A loop tyrosine stands out at the site where an antibody Fv is modelled against ClpS, the ATP-dependent Clp protease adapter protein. Every structure described here, like every gain, loss or neutral effect, is a computational estimate rather than a measurement.

Target sequence: MTRPTIPPGPPGAEGRTQTLERTETKKPRLWRVLLLNDDYTPMDYVVQVLEQFFRKTEQEAELIMLAVHHKGQGVAGVYTRDVAETKVAQVTAHAQREGHPLRVVAEPESEGE

Starting Fv: VH: QVQLQESGPGLVKPSETLSLTCTVSGFSVDRANVHWVRQAPGKGLEWLGVIRAGGKTNYNTPFTSRLTISVDTSKNQFSLKLSSVTAADTAVYYCARLGKSEKPHWGQGTLVTVSS VL: EIVLTQSPDFQSVTPKEKVTITCRASQSVSLFLHWYQQKPDQSPKLLIKHTSELLSGIPSRFSGSGSGTDFTLTINSLEAEDAATYYCQQTKNGLYTFGQGTKLEIK

A model of the two together, with the target as the first chain:
Amino acid sequence: MTRPTIPPGPPGAEGRTQTLERTETKKPRLWRVLLLNDDYTPMDYVVQVLEQFFRKTEQEAELIMLAVHHKGQGVAGVYTRDVAETKVAQVTAHAQREGHPLRVVAEPESEGE
Amino acid sequence: QVQLQESGPGLVKPSETLSLTCTVSGFSVDRANVHWVRQAPGKGLEWLGVIRAGGKTNYNTPFTSRLTISVDTSKNQFSLKLSSVTAADTAVYYCARLGKSEKPHWGQGTLVTVSS
Amino acid sequence: EIVLTQSPDFQSVTPKEKVTITCRASQSVSLFLHWYQQKPDQSPKLLIKHTSELLSGIPSRFSGSGSGTDFTLTINSLEAEDAATYYCQQTKNGLYTFGQGTKLEIK
Repeated sequence: MTRPTIPPGPPGAEGRTQTLERTETKKPRLWRVLLLNDDYTPMDYVVQVLEQFFRKTEQEAELIMLAVHHKGQGVAGVYTRDVAETKVAQVTAHAQREGHPLRVVAEPESEGE
Repeated sequence: QVQLQESGPGLVKPSETLSLTCTVSGFSVDRANVHWVRQAPGKGLEWLGVIRAGGKTNYNTPFTSRLTISVDTSKNQFSLKLSSVTAADTAVYYCARLGKSEKPHWGQGTLVTVSS
Repeated sequence: EIVLTQSPDFQSVTPKEKVTITCRASQSVSLFLHWYQQKPDQSPKLLIKHTSELLSGIPSRFSGSGSGTDFTLTINSLEAEDAATYYCQQTKNGLYTFGQGTKLEIK
């Protein structure tokens, strides 16, 4: 009496049956949020952003801010993609309201094996 | 080349509004942070405020009720207005671009005397 | 408001001697403490930014040190041209303040 539930993977050429794909779990790729150097955004504002939006201590924020200044960019944090994109949006909006042209981007981090 | 030049009347009567213009060149007016600083004769430097991108301003606390800093990007001009002046507002007034990674640029300053 | 207190207010110094000027902040300013030189009838000139970073073109006899609330400007071998008024400035939190100034004269 029991009809088999569809296992992962579809039967072949069935026209109306819904195809069930096997979902393979992949390790989620992490994304790093970068603050980019510019000639206008004050360095103390960069420290404020790091403390407020990325939960850095004052000392950690100073080090990252110096990396932004000297290396052109600094890693503010590493998150899942949706969190990283949210951080980018929040910081970008805050910078605009405060009158700073700070650029913030998210990019994939290299995967470890 | 970054340049800033203050201009305006050298004499203002008590209770009137002090109005200065800073004409600039050599940087992105719409993104720059331009500061106003003053120095009373024989006294130290006093920061008045800053205007940033989008016209966002931040004023030194004693001046929040009297000070207006603005920008006209089409004229490459920043303006300072200080209302209800007294003799205590007599000073040399500077506009300055205070960049984080560059040599700061100051105007030469203009003396404003508040006198009857 | 962050108050900066300089010491001394005035100093008369022999050429070639070492000069030390201190600046104390009423609360931490992190590394956001800067030193200006001003000569009569001139605009202020930045010497040192972020506590210890010497600007291009400033003589190496100038140095800065400190952290948090206590900062020092040092002139290791005073030259006659160094006679000026010196100001510390903080830029923490977007509300800037200057110290009251230190006038330096040559004996």

Binder residues are marked HC (heavy chain) or LC (light chain) and numbered sequentially along each chain; unmarked residues belong to ClpS. Initially, the HC meets that tyrosine, Y40, its loop, and the stretch from E98 to P101. The LC covers helical residues including M43, D44, E58 and E62. The parent sequence is the best design at each step.

## Variant 1: LC T91R

In this model, LC T91R appears to leave the binder worse at binding ClpS. Threonine and arginine alike only graze D44 from CDR-L3, so local contacts do not explain the loss. Elsewhere, HC R52 stops packing against H100.

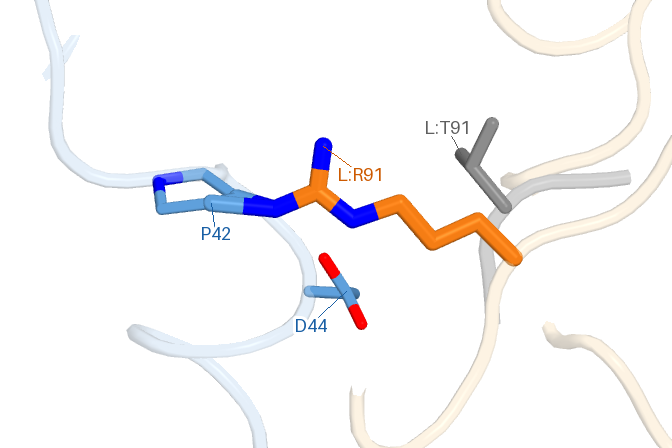
LC T91R near P42 and D44, with the old side chain gray, the new one orange and target residues blue. The close-ups each come from a single predicted structure, whose polar contacts are dashed; the text follows the consensus of the predictions, so the two can differ.

## Variant 2: LC F32T

With LC F32T, the binder is expected to bind much less tightly. The CDR-L1 phenylalanine rests against M43, D44, V47 and M65. Threonine is probably too small and polar for this largely hydrophobic patch, although the variant cannot be placed reliably and its contacts are unknown.

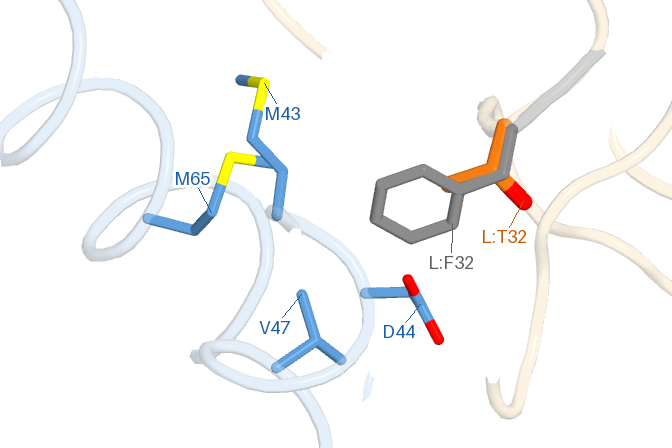
LC F32T, overlaid on the parent's pose, with M43, D44, V47 and M65.

## Variant 3: HC E102D

HC E102D yields a binder predicted to be about equivalent to the parent sequence, which is retained. The CDR-H3 glutamate merely brushes D39, and the shorter aspartate has no steady target contact, suggesting that this touch contributes little.

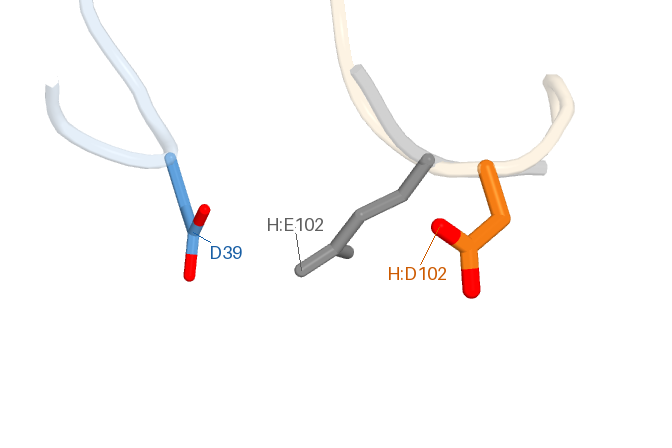
HC E102D beside D39.

## Variant 4: HC S28I

For HC S28I, computed binding is near parity with the parent sequence, so the change is not kept. This CDR-H1 position retains its backbone hydrogen bond to Y40 while trading a side-chain hydrogen bond for packing, apparently an even exchange. Elsewhere, HC K56 reaches R97 and LC S28 hydrogen-bonds to E58.

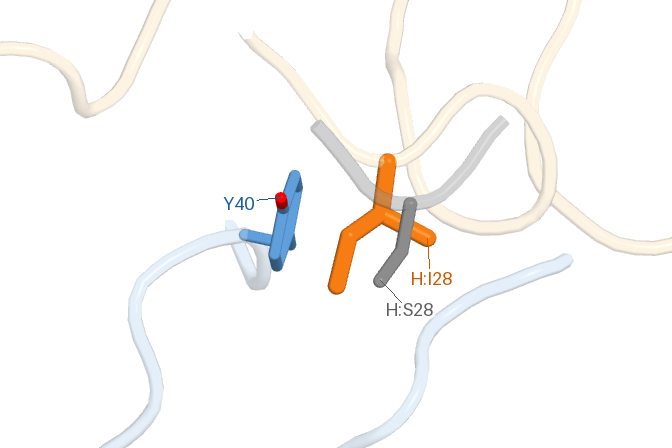
HC S28I beside Y40.

## Variant 5: HC A53Q

One would expect the HC A53Q variant to bind more tightly than the parent sequence, which it replaces. Both residues lie against G99 and form a backbone-to-backbone hydrogen bond with it from CDR-H2. The longer, polar glutamine is accommodated, but the unchanged contacts leave the gain unexplained.

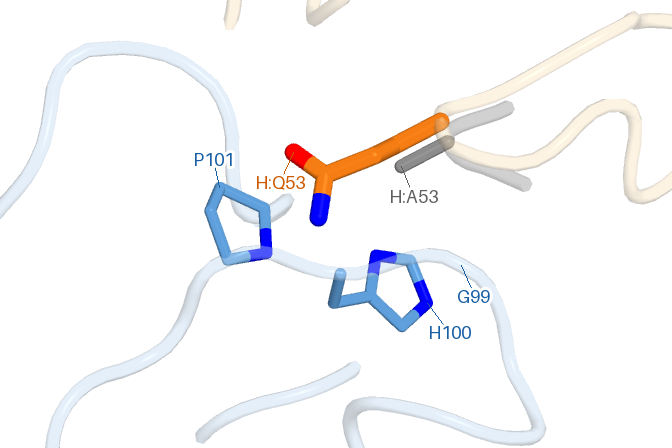
HC A53Q with G99, H100 and P101.

## Variant 6: HC R52Y

Variant HC R52Y shows a predicted gain in affinity and is carried forward. Tyrosine keeps this CDR-H2 position against H100 but gives up arginine's salt bridge to E98 and hydrogen bond to its backbone. HC Q53 shifts its packing from G99 to Y40, and HC K100 gains a hydrogen bond to the T41 backbone. An aromatic ring beside H100 may be worth more than the charge pair.

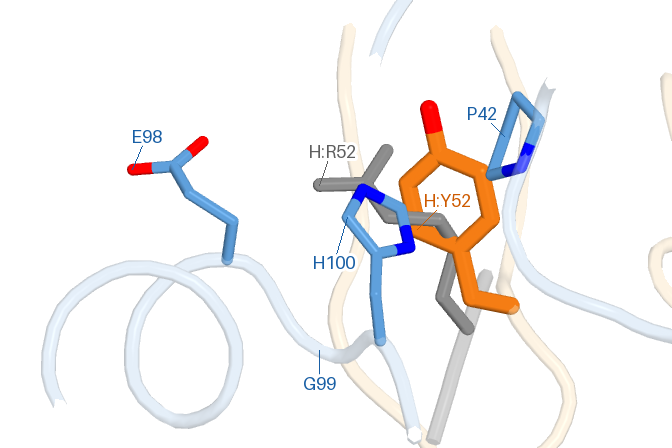
HC R52Y with P42, E98, G99 and H100.

## Variant 7: HC Y52R + LC F32Y

In this model, HC Y52R + LC F32Y appears to make binding far worse. The restored arginine hydrogen-bonds to the E98 backbone without recovering the salt bridge. LC Y32 keeps M43 and D44 but loses V47 and M65. Undoing the preceding gain and uncovering hydrophobic surface may both contribute.

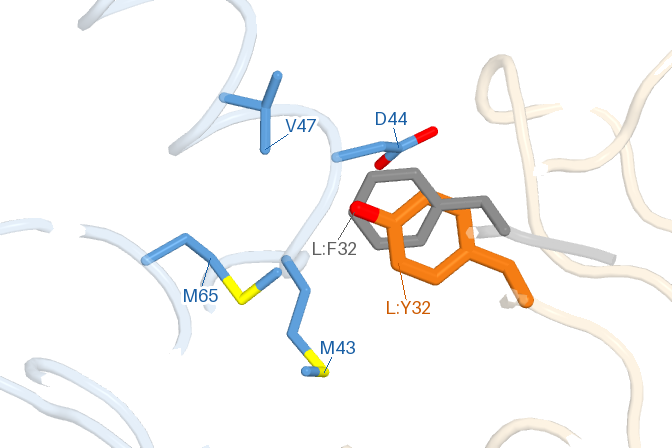
LC F32Y with M43, D44, V47 and M65.

## Variant 8: HC R31N

With HC R31N, the binder is expected to bind about as tightly, and the parent sequence stands. Asparagine preserves this CDR-H1 residue's packing against Y40 and adds a hydrogen bond to it. The new bond may only repay the cost of taking the amide out of water.

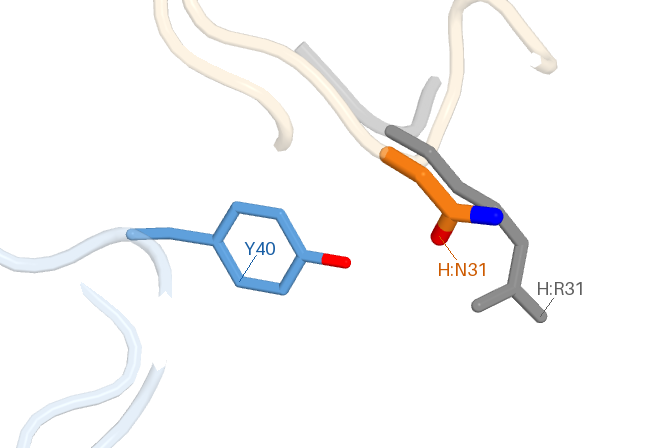
HC R31N beside Y40.

## Variant 9: LC L31H

LC L31H is predicted to yield a much looser binder. Leucine lightly touches E62 and M65, whereas histidine presses against E62 alone. Its CDR-L1 neighbours LC S28 and LC S30 lose contact with E58, and HC K100 loses its T41 bond, suggesting that the polar ring unsettles the surrounding fit.

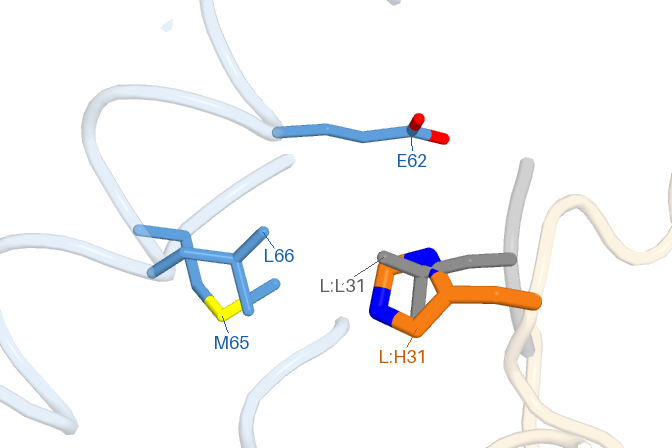
LC L31H with E62, M65 and L66.

## Variant 10: LC G94N

For LC G94N, computed binding shows a loss relative to the parent sequence. The backbone hydrogen bond from CDR-L3 to D44 persists, so the contacts offer no explanation. Glycine may permit a loop geometry that is less comfortable with a side chain.

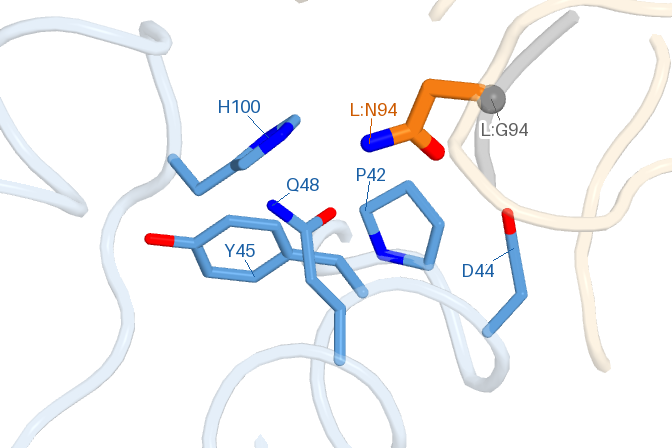
LC G94N with P42, D44, Y45, Q48 and H100.

## Variant 11: LC S28G + LC S30R

One would expect LC S28G + LC S30R to weaken binding greatly. Glycine drops the hydrogen bond to E58. Arginine replaces serine's hydrogen bond to E62 with salt bridges to E51 and E62, and bonds to the E58 backbone. However, LC F32 loses V47 and LC K92 loses its salt bridge to E58. The new charge pairs seem not to offset these losses, though neither change is tested alone.

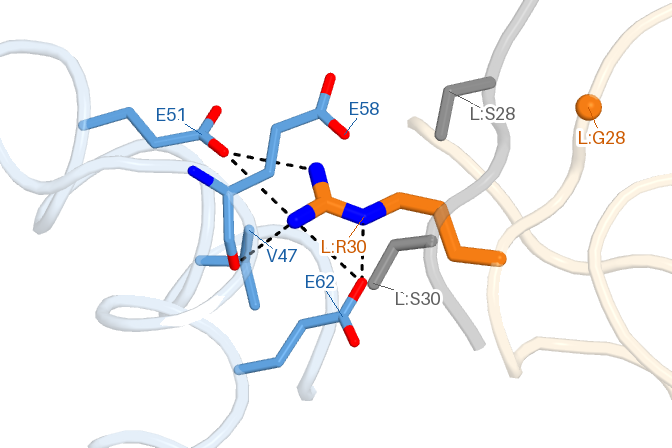
LC S28G + LC S30R with V47, E51, E58 and E62.

## Variant 12: LC F32Y

Variant LC F32Y, modelled on its own, shows a loss in affinity. Tyrosine again contacts M43 and D44 but not V47 or M65, probably because its hydroxyl suits the nonpolar patch poorly. HC contacts also rearrange around G99. The loss is smaller than in variant 7, consistent with an added cost there from HC Y52R.

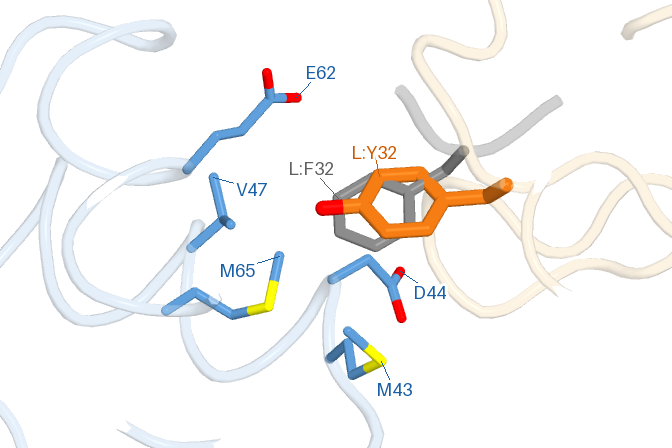
LC F32Y with M43, D44, V47, E62 and M65.

## Variant 13: HC K100I

HC K100I yields a far looser binder in the model. The CDR-H3 lysine hydrogen-bonds to N37 and the backbones of D38 and T41 while lying along D39 and M43. Isoleucine touches P42 and M43 but has no amine to donate those bonds, a likely cause of the loss. HC E102 also comes close to the like-charged D39.

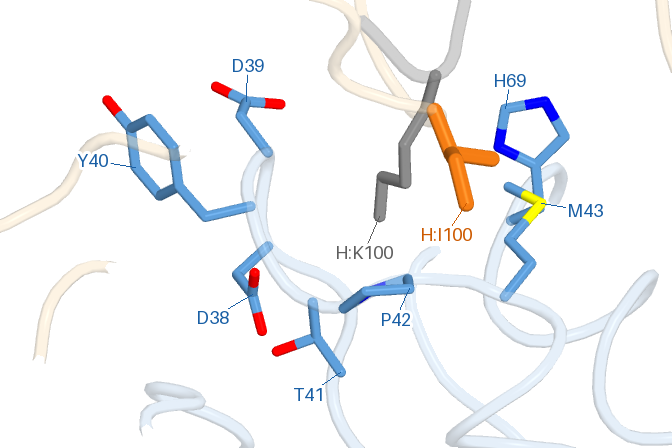
HC K100I with target residues D38 through M43 and H69.

## Variant 14: HC N33Y + HC G54R

For HC N33Y + HC G54R, computed binding shows a gain, and both changes enter the parent sequence. In CDR-H1, asparagine's hydrogen bond to the Y40 backbone gives way to a tyrosine that nestles against Y40, P42 and H100 and hydrogen-bonds to H100. In CDR-H2, arginine grazes Q96 where glycine had no steady contact, and HC K56 gains a salt bridge to E98. Bridging two target loops with one ring plausibly helps, but the two changes' contributions cannot be separated.

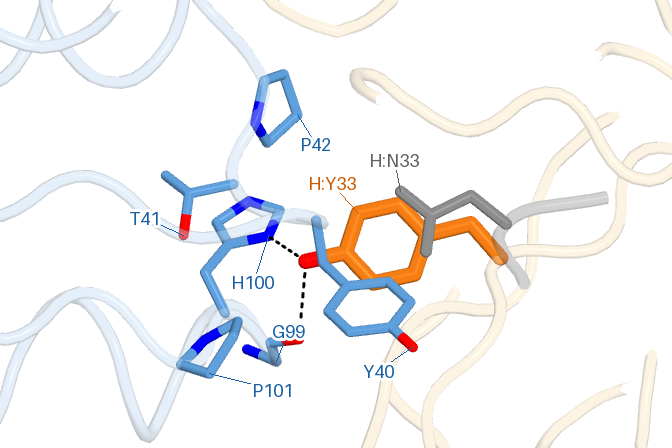
HC N33Y with Y40, T41, P42, G99, H100 and P101.

## Variant 15: LC S30N + LC T91Y

One would expect the LC S30N + LC T91Y variant to bind about as tightly as the parent sequence, which is retained. Asparagine hydrogen-bonds to E58 in place of serine's bond to E62, and tyrosine meets D44 more fully than threonine. LC L31 gains packing against E62 and L66, while LC K92 loses its E58 salt bridge. These effects may cancel.

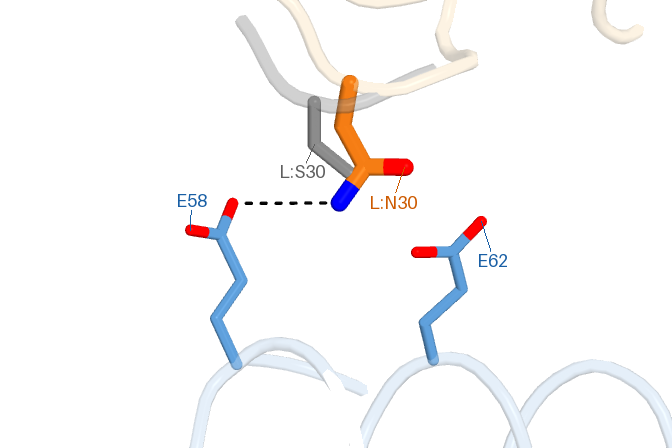
LC S30N with E58 and E62.

## Variant 16: LC S30Y + LC F32W

Variant LC S30Y + LC F32W shows a large predicted loss in affinity. Tyrosine keeps the hydrogen bond to E62 and adds packing against M43 and E62. Tryptophan holds M43 and M65 but exchanges D44 and V47 for L66 and H69. HC R31, HC Y33 and HC K100 lose packing against Y40, P42 and M43, respectively, suggesting that the combined bulk shifts the Fv.

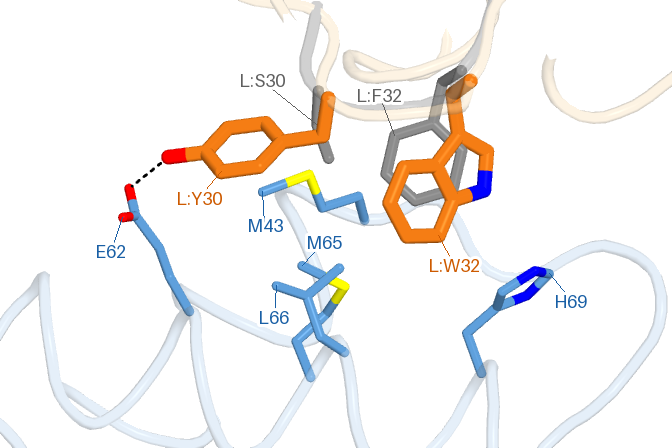
LC S30Y + LC F32W, with the old binder overlaid on the new pose, near M43, E62, M65, L66 and H69.

## Variant 17: HC S101D

In this model, HC S101D appears to leave binding no better or worse, and it is not adopted. Both CDR-H3 residues rest against D39 and bond to it backbone to backbone. Aspartate brings a like charge close to D39, perhaps tolerated because the main-chain bond survives.

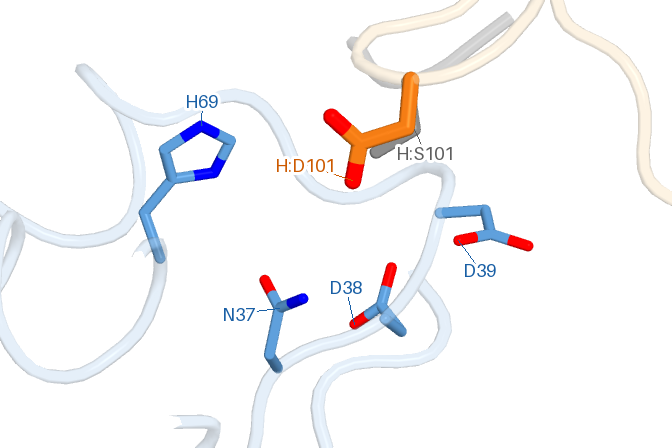
HC S101D with N37, D38, D39 and H69.

## Variant 18: LC T91S

With LC T91S, the binder is expected to bind about as tightly, leaving the parent sequence unchanged. Serine, like threonine, only skims D44, so the missing methyl group seems to matter little.

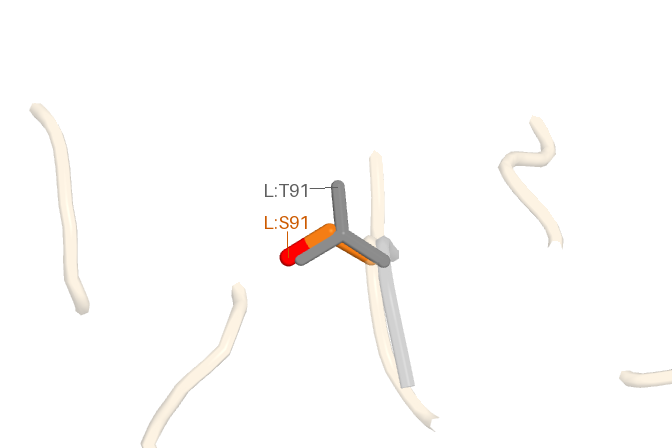
LC T91S, with no target residue close enough to draw.

## Final design and target preferences

The best design carries HC N33Y + HC R52Y + HC A53Q + HC G54R. It is predicted to bind far better than the starting Fv, with a confidently modelled interface.

Final Fv: VH: QVQLQESGPGLVKPSETLSLTCTVSGFSVDRAYVHWVRQAPGKGLEWLGVIYQRGKTNYNTPFTSRLTISVDTSKNQFSLKLSSVTAADTAVYYCARLGKSEKPHWGQGTLVTVSS VL: EIVLTQSPDFQSVTPKEKVTITCRASQSVSLFLHWYQQKPDQSPKLLIKHTSELLSGIPSRFSGSGSGTDFTLTINSLEAEDAATYYCQQTKNGLYTFGQGTKLEIK

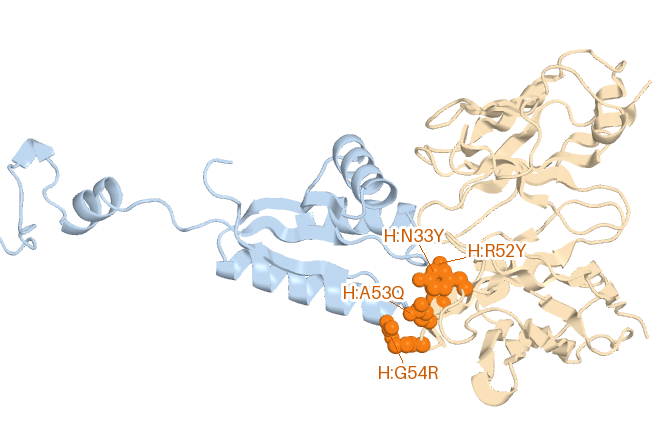
The final complex, with ClpS pale blue, the binder pale orange and side chains that differ from the start as orange spheres.

Around Y40, P42 and H100, the predictions favor aromatic packing from HC Y52 and HC Y33, the latter assessed only together with HC R54. They also favor glutamine over alanine at HC 53, beside G99. The loop beginning at N37 appears to want a long hydrogen-bond donor, supplied by HC K100 and not replaceable by isoleucine.

On the helical surface, the predictions favor phenylalanine at LC 32 against M43, V47 and M65, with leucine at LC 31 and glycine at LC 94, whose backbone bonds to D44. LC S30 and LC K92 provide polar partners for E62 and E58. HC 28, 31, 101 and 102 tolerate the changes tried without benefit. The predictions argue against threonine or tyrosine at LC 32, histidine at LC 31, arginine at LC 91, and added bulk or charge in CDR-L1 that comes at the expense of existing contacts.